# Substitutions in a nanobody modelled against translation initiation factor IF-1

Target, translation initiation factor IF-1: MAKEELIEMDGVVTDVLPDSRFKVQLDNGHEVMAYSAGKMKKHRIRIMVGDRVDMEMTPYDLTKARITYRHKVGGPPGPVTGGGNRPPPRQPRRR

Starting nanobody (VHH): QVQLQESGGGLVQAGGSLRLTCALSERASGVYSMGWFRQPPGKEREFVASLDFIYGSTHYTDSVKGRFTISRDNAENTLYLQMNSLKTEDTAVYYCAASRKLIATRERDYLYWGQGTQVTVSS

A model of the two together, with the target as the first chain:
Amino acid sequence: MAKEELIEMDGVVTDVLPDSRFKVQLDNGHEVMAYSAGKMKKHRIRIMVGDRVDMEMTPYDLTKARITYRHKVGGPPGPVTGGGNRPPPRQPRRR
Amino acid sequence: QVQLQESGGGLVQAGGSLRLTCALSERASGVYSMGWFRQPPGKEREFVASLDFIYGSTHYTDSVKGRFTISRDNAENTLYLQMNSLKTEDTAVYYCAASRKLIATRERDYLYWGQGTQVTVSS
Repeated sequence: MAKEELIEMDGVVTDVLPDSRFKVQLDNGHEVMAYSAGKMKKHRIRIMVGDRVDMEMTPYDLTKARITYRHKVGGPPGPVTGGGNRPPPRQPRRR
Repeated sequence: QVQLQESGGGLVQAGGSLRLTCALSERASGVYSMGWFRQPPGKEREFVASLDFIYGSTHYTDSVKGRFTISRDNAENTLYLQMNSLKTEDTAVYYCAASRKLIATRERDYLYWGQGTQVTVSS
């Protein structure tokens, strides 16, 4: 299967499980098992209940989805890891 | 490349029914949902309905709930929009669209678009 044929989806994290696994509720009512790997783990991004996440899933294994991006609860969308379009200008200050 | 062709538009009296058809090309790998949009005269294009290909879930804009039904025939690679109890405000050009996203309700979620079919509802 070509690498560009992944199913794209997003949803809200409803449960945090061991081994970087999560339950995510999709907007259509379905729940999927998701996991955090690669960039998310390398950048130590904490994913919590209530966060909205972007995911991808292979059509050959519908039992799990890989989290690719995390949106913070109540915050504006922002680049966490390799965000799509260019991020807004950053302030050069430590916080 | 994915190509979409709508058909089934026409003139119909208020209270009537019409069924739109959208043929999807055989090269539709990587499409996981499809939907219908419409552009009323003098207005911006708006979402009507969507159907995901994985779970079969549907979404409808509020103004068409209970009157319109989206469905597909997987064997014929065809998407349908059954429009019942039509009102004059349903008059629009209707567009079929396809997405790589499972749940797609915004215009930006759709990568492939048909050319549109006119639906005119007369009083």

No binding measurements enter this account; every structure and outcome was computed. Residues are numbered sequentially along each chain, without an antibody numbering scheme.

## The site

The nanobody was modelled against target residues E5 to D10, which run from a loop into a strand, the L26 to H30 turn, and loop residues P59 and L62. Binder CDR1 lay at the E5 end, CDR2 reached the turn and L62, and CDR3 ran alongside the strand. Each round modified the working design, the best sequence up to that point, and was compared with it.

## CDR1 and the neighbouring loops

In round 1, Y32->M made the nanobody a far poorer predicted binder than the starting design. The CDR1 tyrosine had hydrogen-bonded to the backbone of target E5 and rested against E5, L6, I7 and P59. Methionine has neither ring nor hydroxyl, and their loss probably explained why the variant could not be placed reliably.

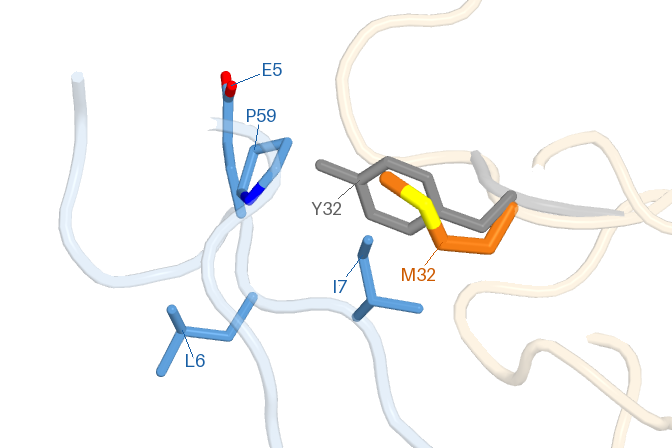
Y32->M superposed on the earlier pose near target E5, L6, I7 and P59, with the old side chain gray, the new one orange and target residues blue. The close-ups each come from a single predicted structure, whose polar contacts are dashed; the discussion ignores those that don't recur across predictions.

Round 2 combined G30->A, S57->T, R100->Y and L102->V, and was predicted to be strongly destabilizing for binding. Binder G30 had made no lasting contact, while S57 had touched target N28. In CDR3, R100 and L102 had paired backbone to backbone with target E8, and L102 had also covered I7 and M9. No dependable pose emerged, and no single substitution could be blamed.

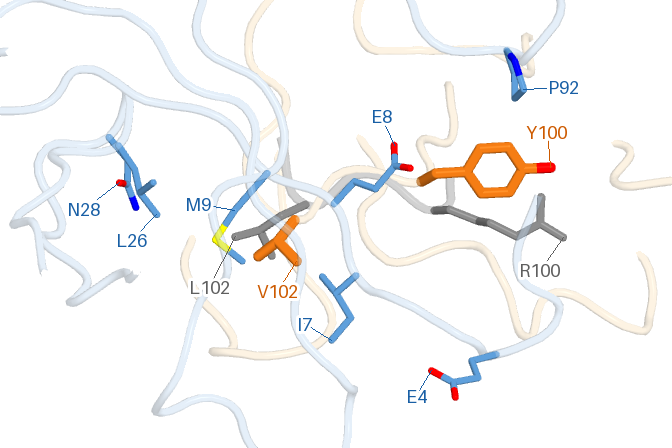
L102->V and R100->Y near target I7, E8, M9, L26 and N28.

For round 3, S29->K, D52->T, Y55->N and R100->K, the computed effect on binding was highly unfavorable. Binder S29 and D52 had only grazed target E5 and N28, respectively, and Y55 had leaned on target H30. Lysine kept the charge at position 100, whereas asparagine removed a ring from CDR2. The pose became uncertain, leaving the cause unresolved.

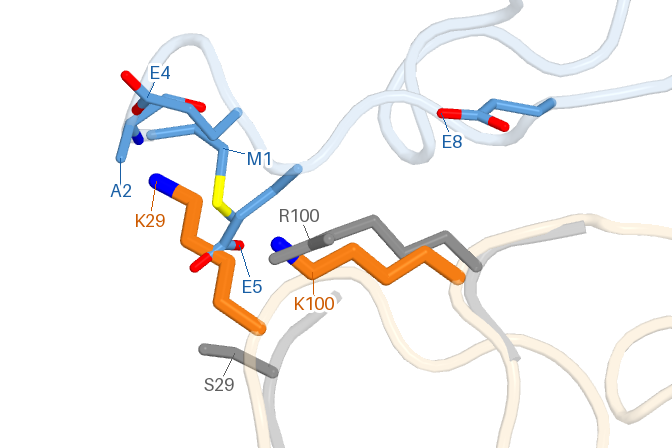
R100->K and S29->K superposed on the earlier pose near target E4, E5 and E8.

In round 4, Y32->Q, D52->I, Y55->I and I103->L seemed to hurt predicted binding badly. The set removed the rings facing target I7 and H30, took a charge from beside N28, and reshaped the CDR3 side chain lying on target L26, D27 and N28. Any of these might have contributed to the lack of a credible complex.

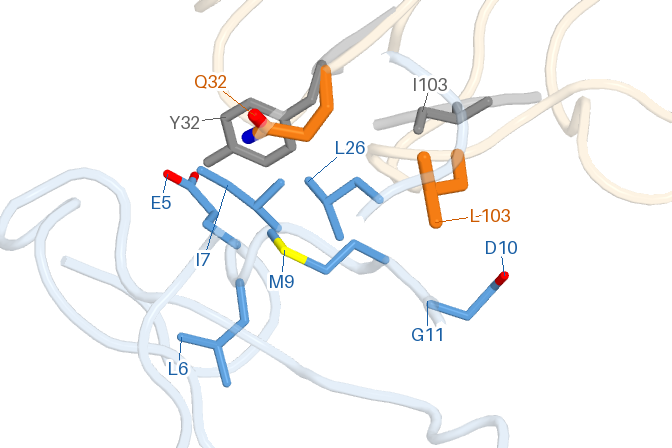
I103->L and Y32->Q superposed on the earlier pose near target E5, L6, I7, M9, D10 and L26.

Round 5 introduced D52->S, R100->H, K101->W and I103->F, giving a much weaker predicted binder. Binder K101 had formed a salt bridge with target D10, which tryptophan cannot do, and the set crowded rings into the short CDR3 segment beside the strand. With no trustworthy pose, both explanations remained conjecture. The starting sequence was still the working design.

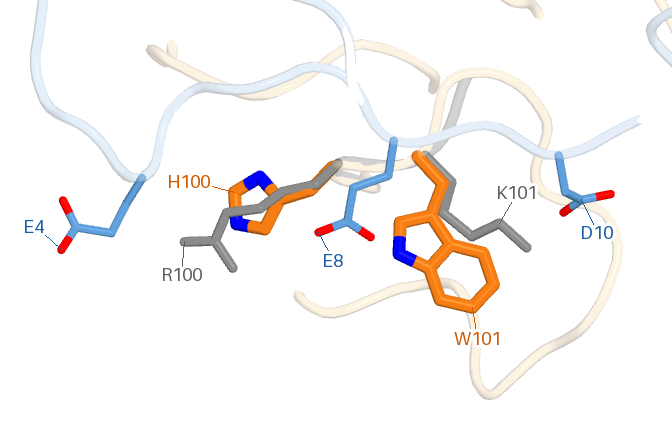
R100->H and K101->W superposed on the earlier pose near target E4, E8 and D10.

## The strand edge and its flanking side chains

Round 6, L102->I, was computed to be strongly stabilizing for binding and was carried forward. Isoleucine kept the backbone hydrogen bond with target E8 and the contact with M9, but no longer lay against I7. The contacts therefore did not explain the gain. One possibility is that isoleucine, which branches at its β-carbon and favors extended backbones, held CDR3 in a shape suited to strand pairing.

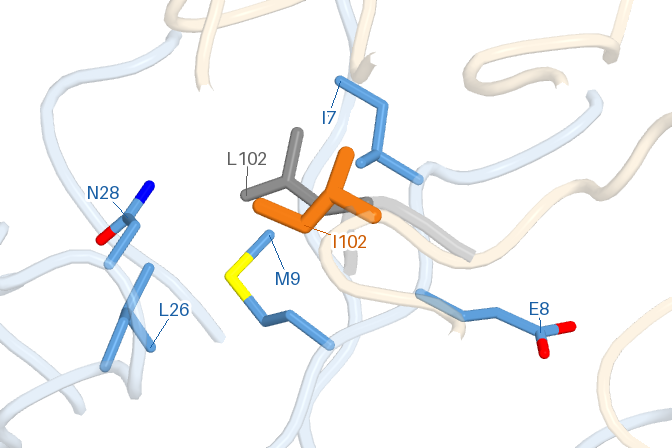
L102->I near target I7, E8, M9, L26 and N28.

In round 7, Y32->W had essentially no effect on predicted binding, and tyrosine was retained. Tryptophan preserved the hydrogen bond to the target E5 backbone and added one to the L6 backbone. It lay against E5, I7 and P59, where tyrosine had met L6, I7 and P59. Either aromatic side chain could apparently cover this patch while donating a hydrogen bond.

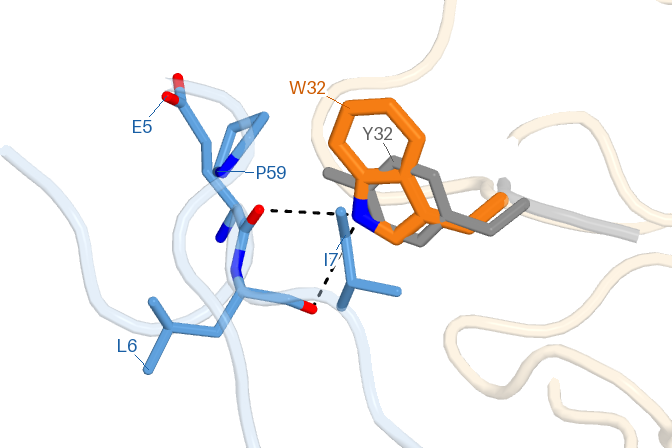
Y32->W near target E5, L6, I7 and P59.

In round 8, Y55->N appeared to do considerable harm to modelled binding. The CDR2 tyrosine had rested on target L26 and H30, whereas the small, polar asparagine made no stable contact. Binder S57 also lost its hold on target N28, and I103 left D27. Binder I102 reached target I7 and R106 formed a salt bridge with D10, although binder D109 drew near that same acid. The ring seemed necessary to seat CDR2, and it was kept.

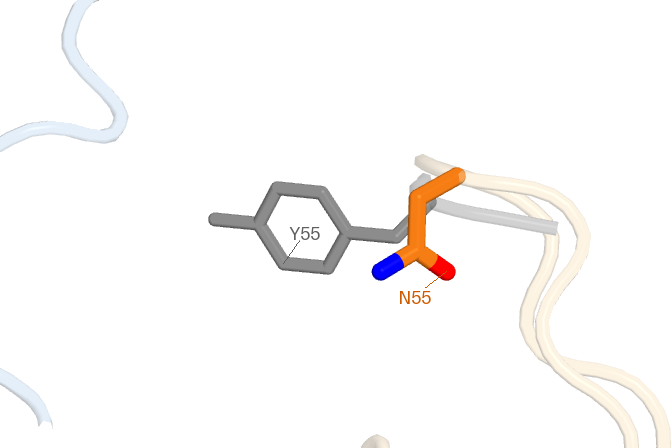
Y55->N with the old binder superposed on the new pose, where no target residue was close enough to draw.

Round 9, Y32->Q, left the nanobody a far poorer predicted binder than the working design. Glutamine can donate a hydrogen bond, as tyrosine did to the target E5 backbone, but offers no flat surface for L6, I7 and P59. No reliable pose was obtained, suggesting that a donor alone was insufficient.

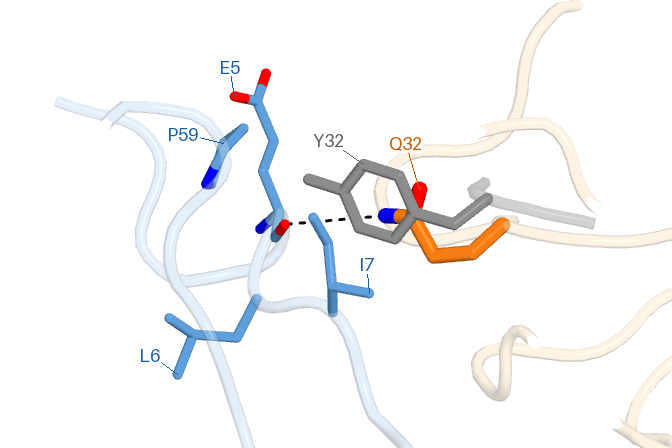
Y32->Q near target E5, L6, I7 and P59.

Round 10, I103->T, was predicted to stabilize binding and entered the working design. Isoleucine had offered only nonpolar contact to target L26, D27 and N28. Threonine stayed against L26 and D27, reached M9, and hydrogen-bonded to both the backbone and side chain of D10. Its methyl and hydroxyl groups plausibly suited this boundary between nonpolar and acidic surface. Elsewhere, binder D52 replaced S57 as the hydrogen-bond partner of target N28, Y55 reached target V32, and R100 formed a salt bridge with E8.

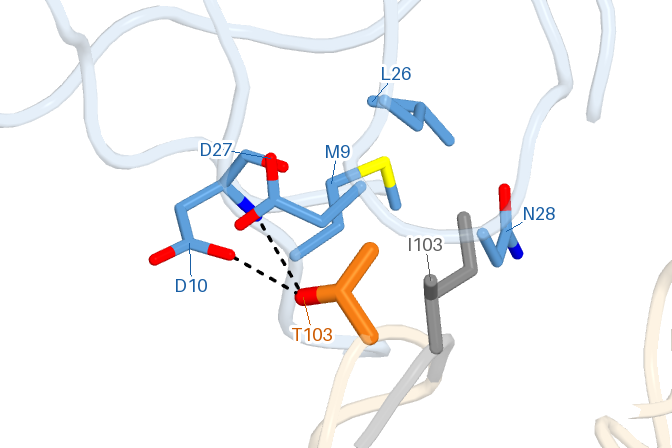
I103->T near target M9, D10, L26, D27 and N28.

## CDR2 and the surface around target H30

For round 11, I54->M, Y55->W, K101->H and R108->H, the predicted effect on binding was markedly unfavorable. Methionine kept the contacts with target I7 and L62, and tryptophan spread beyond H30 and V32 onto L26 and N28. H101 replaced the salt bridge to target D10 with a hydrogen bond, while position 108 stayed out of contact. The pose shifted, and binder T103 lost both target M9 and its bond to the D10 backbone. That displacement may have outweighed the broader ring contact, though its source was not isolated.

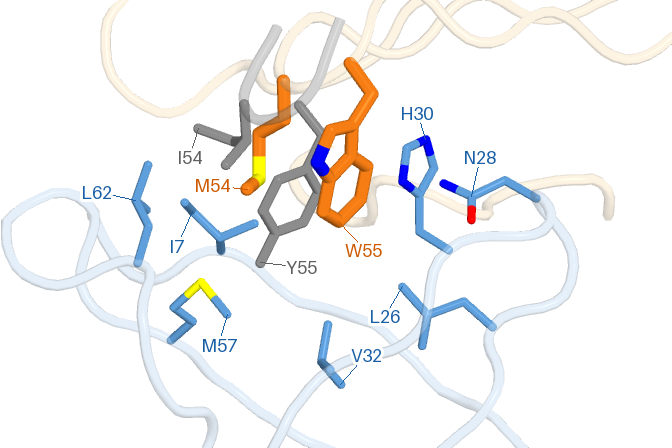
Y55->W and I54->M near target I7, L26, N28, H30, V32, M57 and L62.

In round 12, F53->L, Y55->F, S57->K and K101->N seemed to help predicted binding, and all were carried forward. Position 53 made no steady contact before or after. Binder F55 added target M57 to H30 and V32, and the longer K57 touched H30 as well as N28. N101 exchanged the D10 salt bridge for a hydrogen bond, keeping contact with target E8 but not M9. The binder I102 backbone gained a bond to N28, while T103 lost its bond to the D10 side chain. Fuller coverage around H30 may have helped, but the credit belonged to the set.

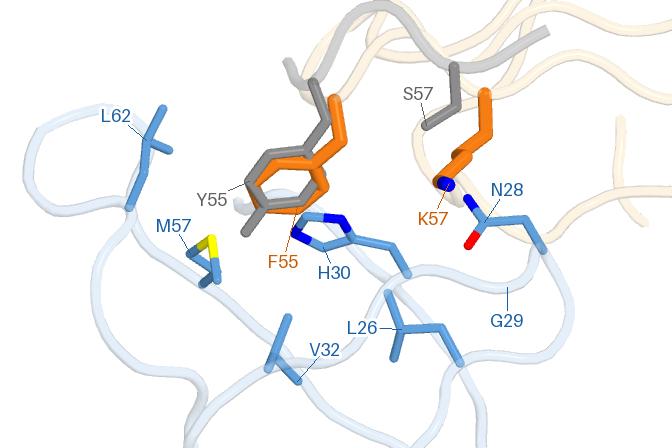
Y55->F and S57->K near target L26, N28, H30, V32 and M57.

Round 13, F55->L, produced a much poorer predicted binder than the new working design. Leucine still touched target H30 but lost V32 and M57. Hydrophobicity alone was apparently not enough, and the reach of a flat ring seemed to matter.

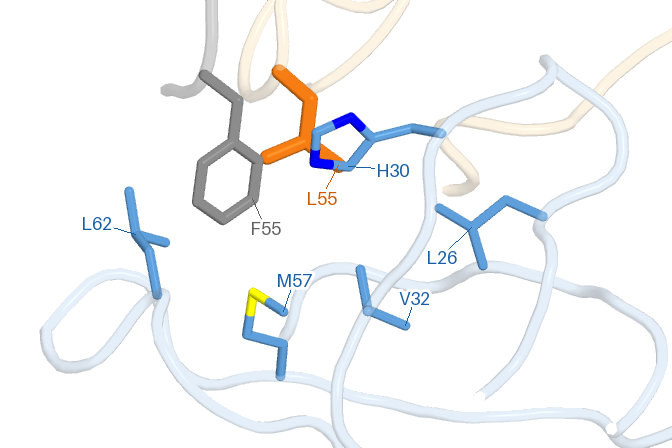
F55->L near target L26, H30, V32, M57 and L62.

## The CDR3 core and its surroundings

Round 14, I102->K, was computed to be severely destabilizing for binding. Isoleucine had by then covered target I7 and M9, with its backbone bonded to E8 and N28. Lysine gave up these interactions, instead lying against E8 and forming a salt bridge with D10. In the shifted pose, binder F55 met target M9 and L26 and K57 met G29, but Y32 lost E5 and L6. A charge at this nonpolar position probably pulled the interface out of register.

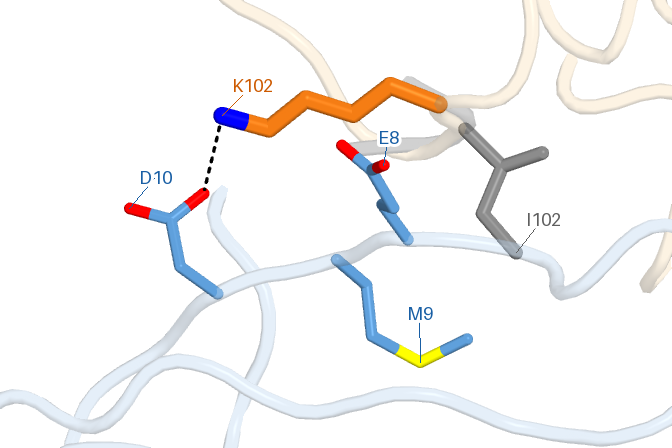
I102->K with the old binder superposed on the new pose near target E8, M9 and D10.

In round 15, the effect of I102->L on predicted binding was strongly unfavorable. Leucine kept target I7, M9 and the E8 backbone bond, but lost the bond to N28. Binder R100 also lost its backbone pairing with E8, and Y32 no longer nestled against E5 and L6. As in round 6, this suggested that side-chain shape here governed how the neighbouring backbone lay.

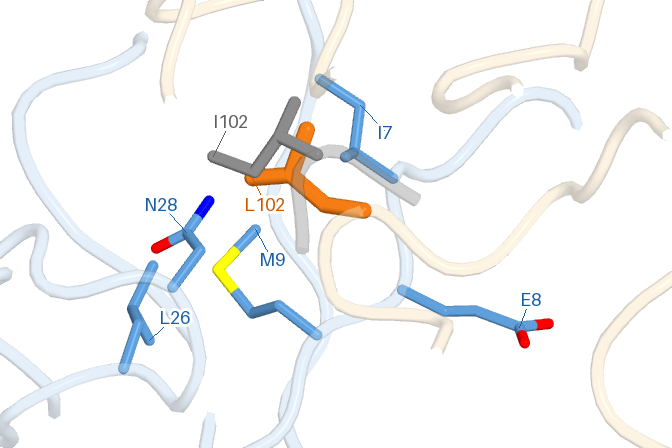
I102->L near target I7, E8, M9, L26 and N28.

In round 16, F55->Y seemed to make little difference to predicted binding, and phenylalanine stayed. Both rings contacted target H30, V32 and M57, so the hydroxyl appeared dispensable. This also suggested that the gain in round 12 owed more to the other substitutions.

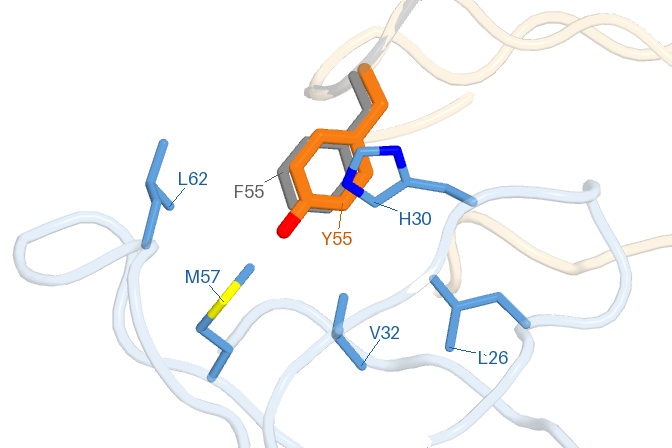
F55->Y near target L26, H30, V32, M57 and L62.

Round 17 combined I54->T, F55->R, T103->S and R106->Y, making the nanobody a far weaker predicted binder. The set reduced the nonpolar surface facing target I7 and L62, put a charge at the H30, V32 and M57 patch, and removed a methyl group near M9 and L26. Binder R106 had made no persistent contact. No convincing pose was found, and the individual effects could not be separated.

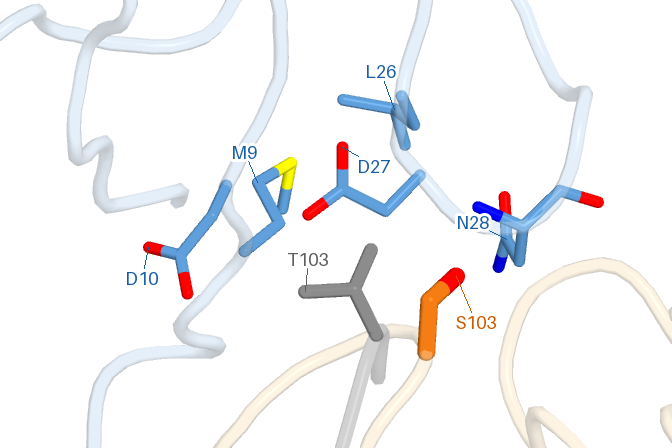
T103->S superposed on the earlier pose near target M9, D10, L26, D27 and N28.

Round 18 tested Y32->M in the current background, where it was predicted to destabilize binding greatly, and it was not kept. Methionine touched only target I7, losing the E5 backbone hydrogen bond and the contacts with E5 and L6. As in round 1, a flexible nonpolar chain seemed unable to replace the ring and its donor.

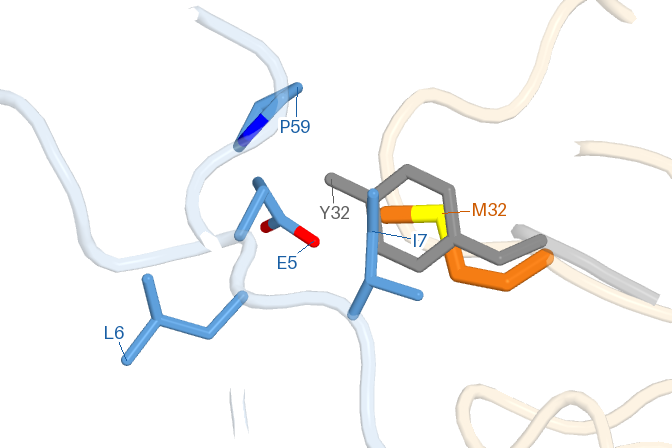
Y32->M near target E5, L6, I7 and P59.

## The complete interface

The best design overall came from round 12 and carried F53->L, Y55->F, S57->K, K101->N, L102->I and I103->T. It was predicted to bind far better than the starting nanobody, with a confidently modelled interface.

Final nanobody: QVQLQESGGGLVQAGGSLRLTCALSERASGVYSMGWFRQPPGKEREFVASLDLIFGKTHYTDSVKGRFTISRDNAENTLYLQMNSLKTEDTAVYYCAASRNITATRERDYLYWGQGTQVTVSS

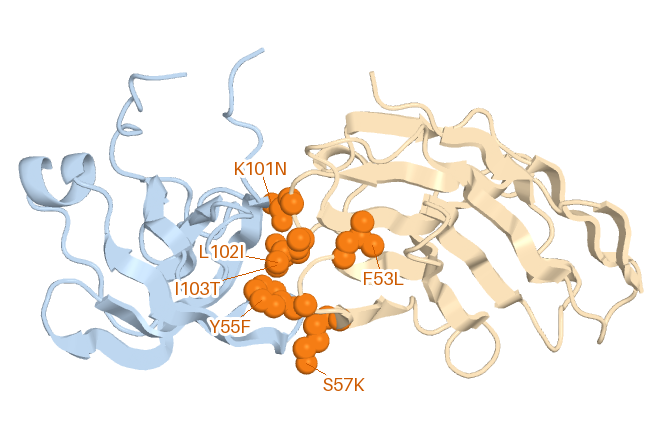
The whole final complex, with the target pale blue, the binder pale orange and side chains that differ from the start as orange spheres.

The predictions favored a CDR3 paired with the target backbone at E8 through binder positions 100 and 102. Isoleucine suited position 102, over target I7 and M9, and threonine suited position 103, between M9, L26 and D10. Aromatic residues flanked this core: tyrosine or tryptophan at binder position 32, bonded to the target E5 backbone, and phenylalanine or tyrosine at 55, across target H30, V32 and M57.

Supporting contacts, none tested by a lone substitution, joined binder G30 to target E5, D52 to N28, I54 to I7 and L62, K57 to N28 and H30, R100 to the E8 carboxylate, and N101 to D10.

The predictions argued against methionine or glutamine at binder position 32, asparagine or leucine at 55, and leucine or lysine at 102. New salt bridges to target D10 did not make up for lost nonpolar and backbone contacts, so the models favored preserving the strand pairing and both flanking rings before adding charge.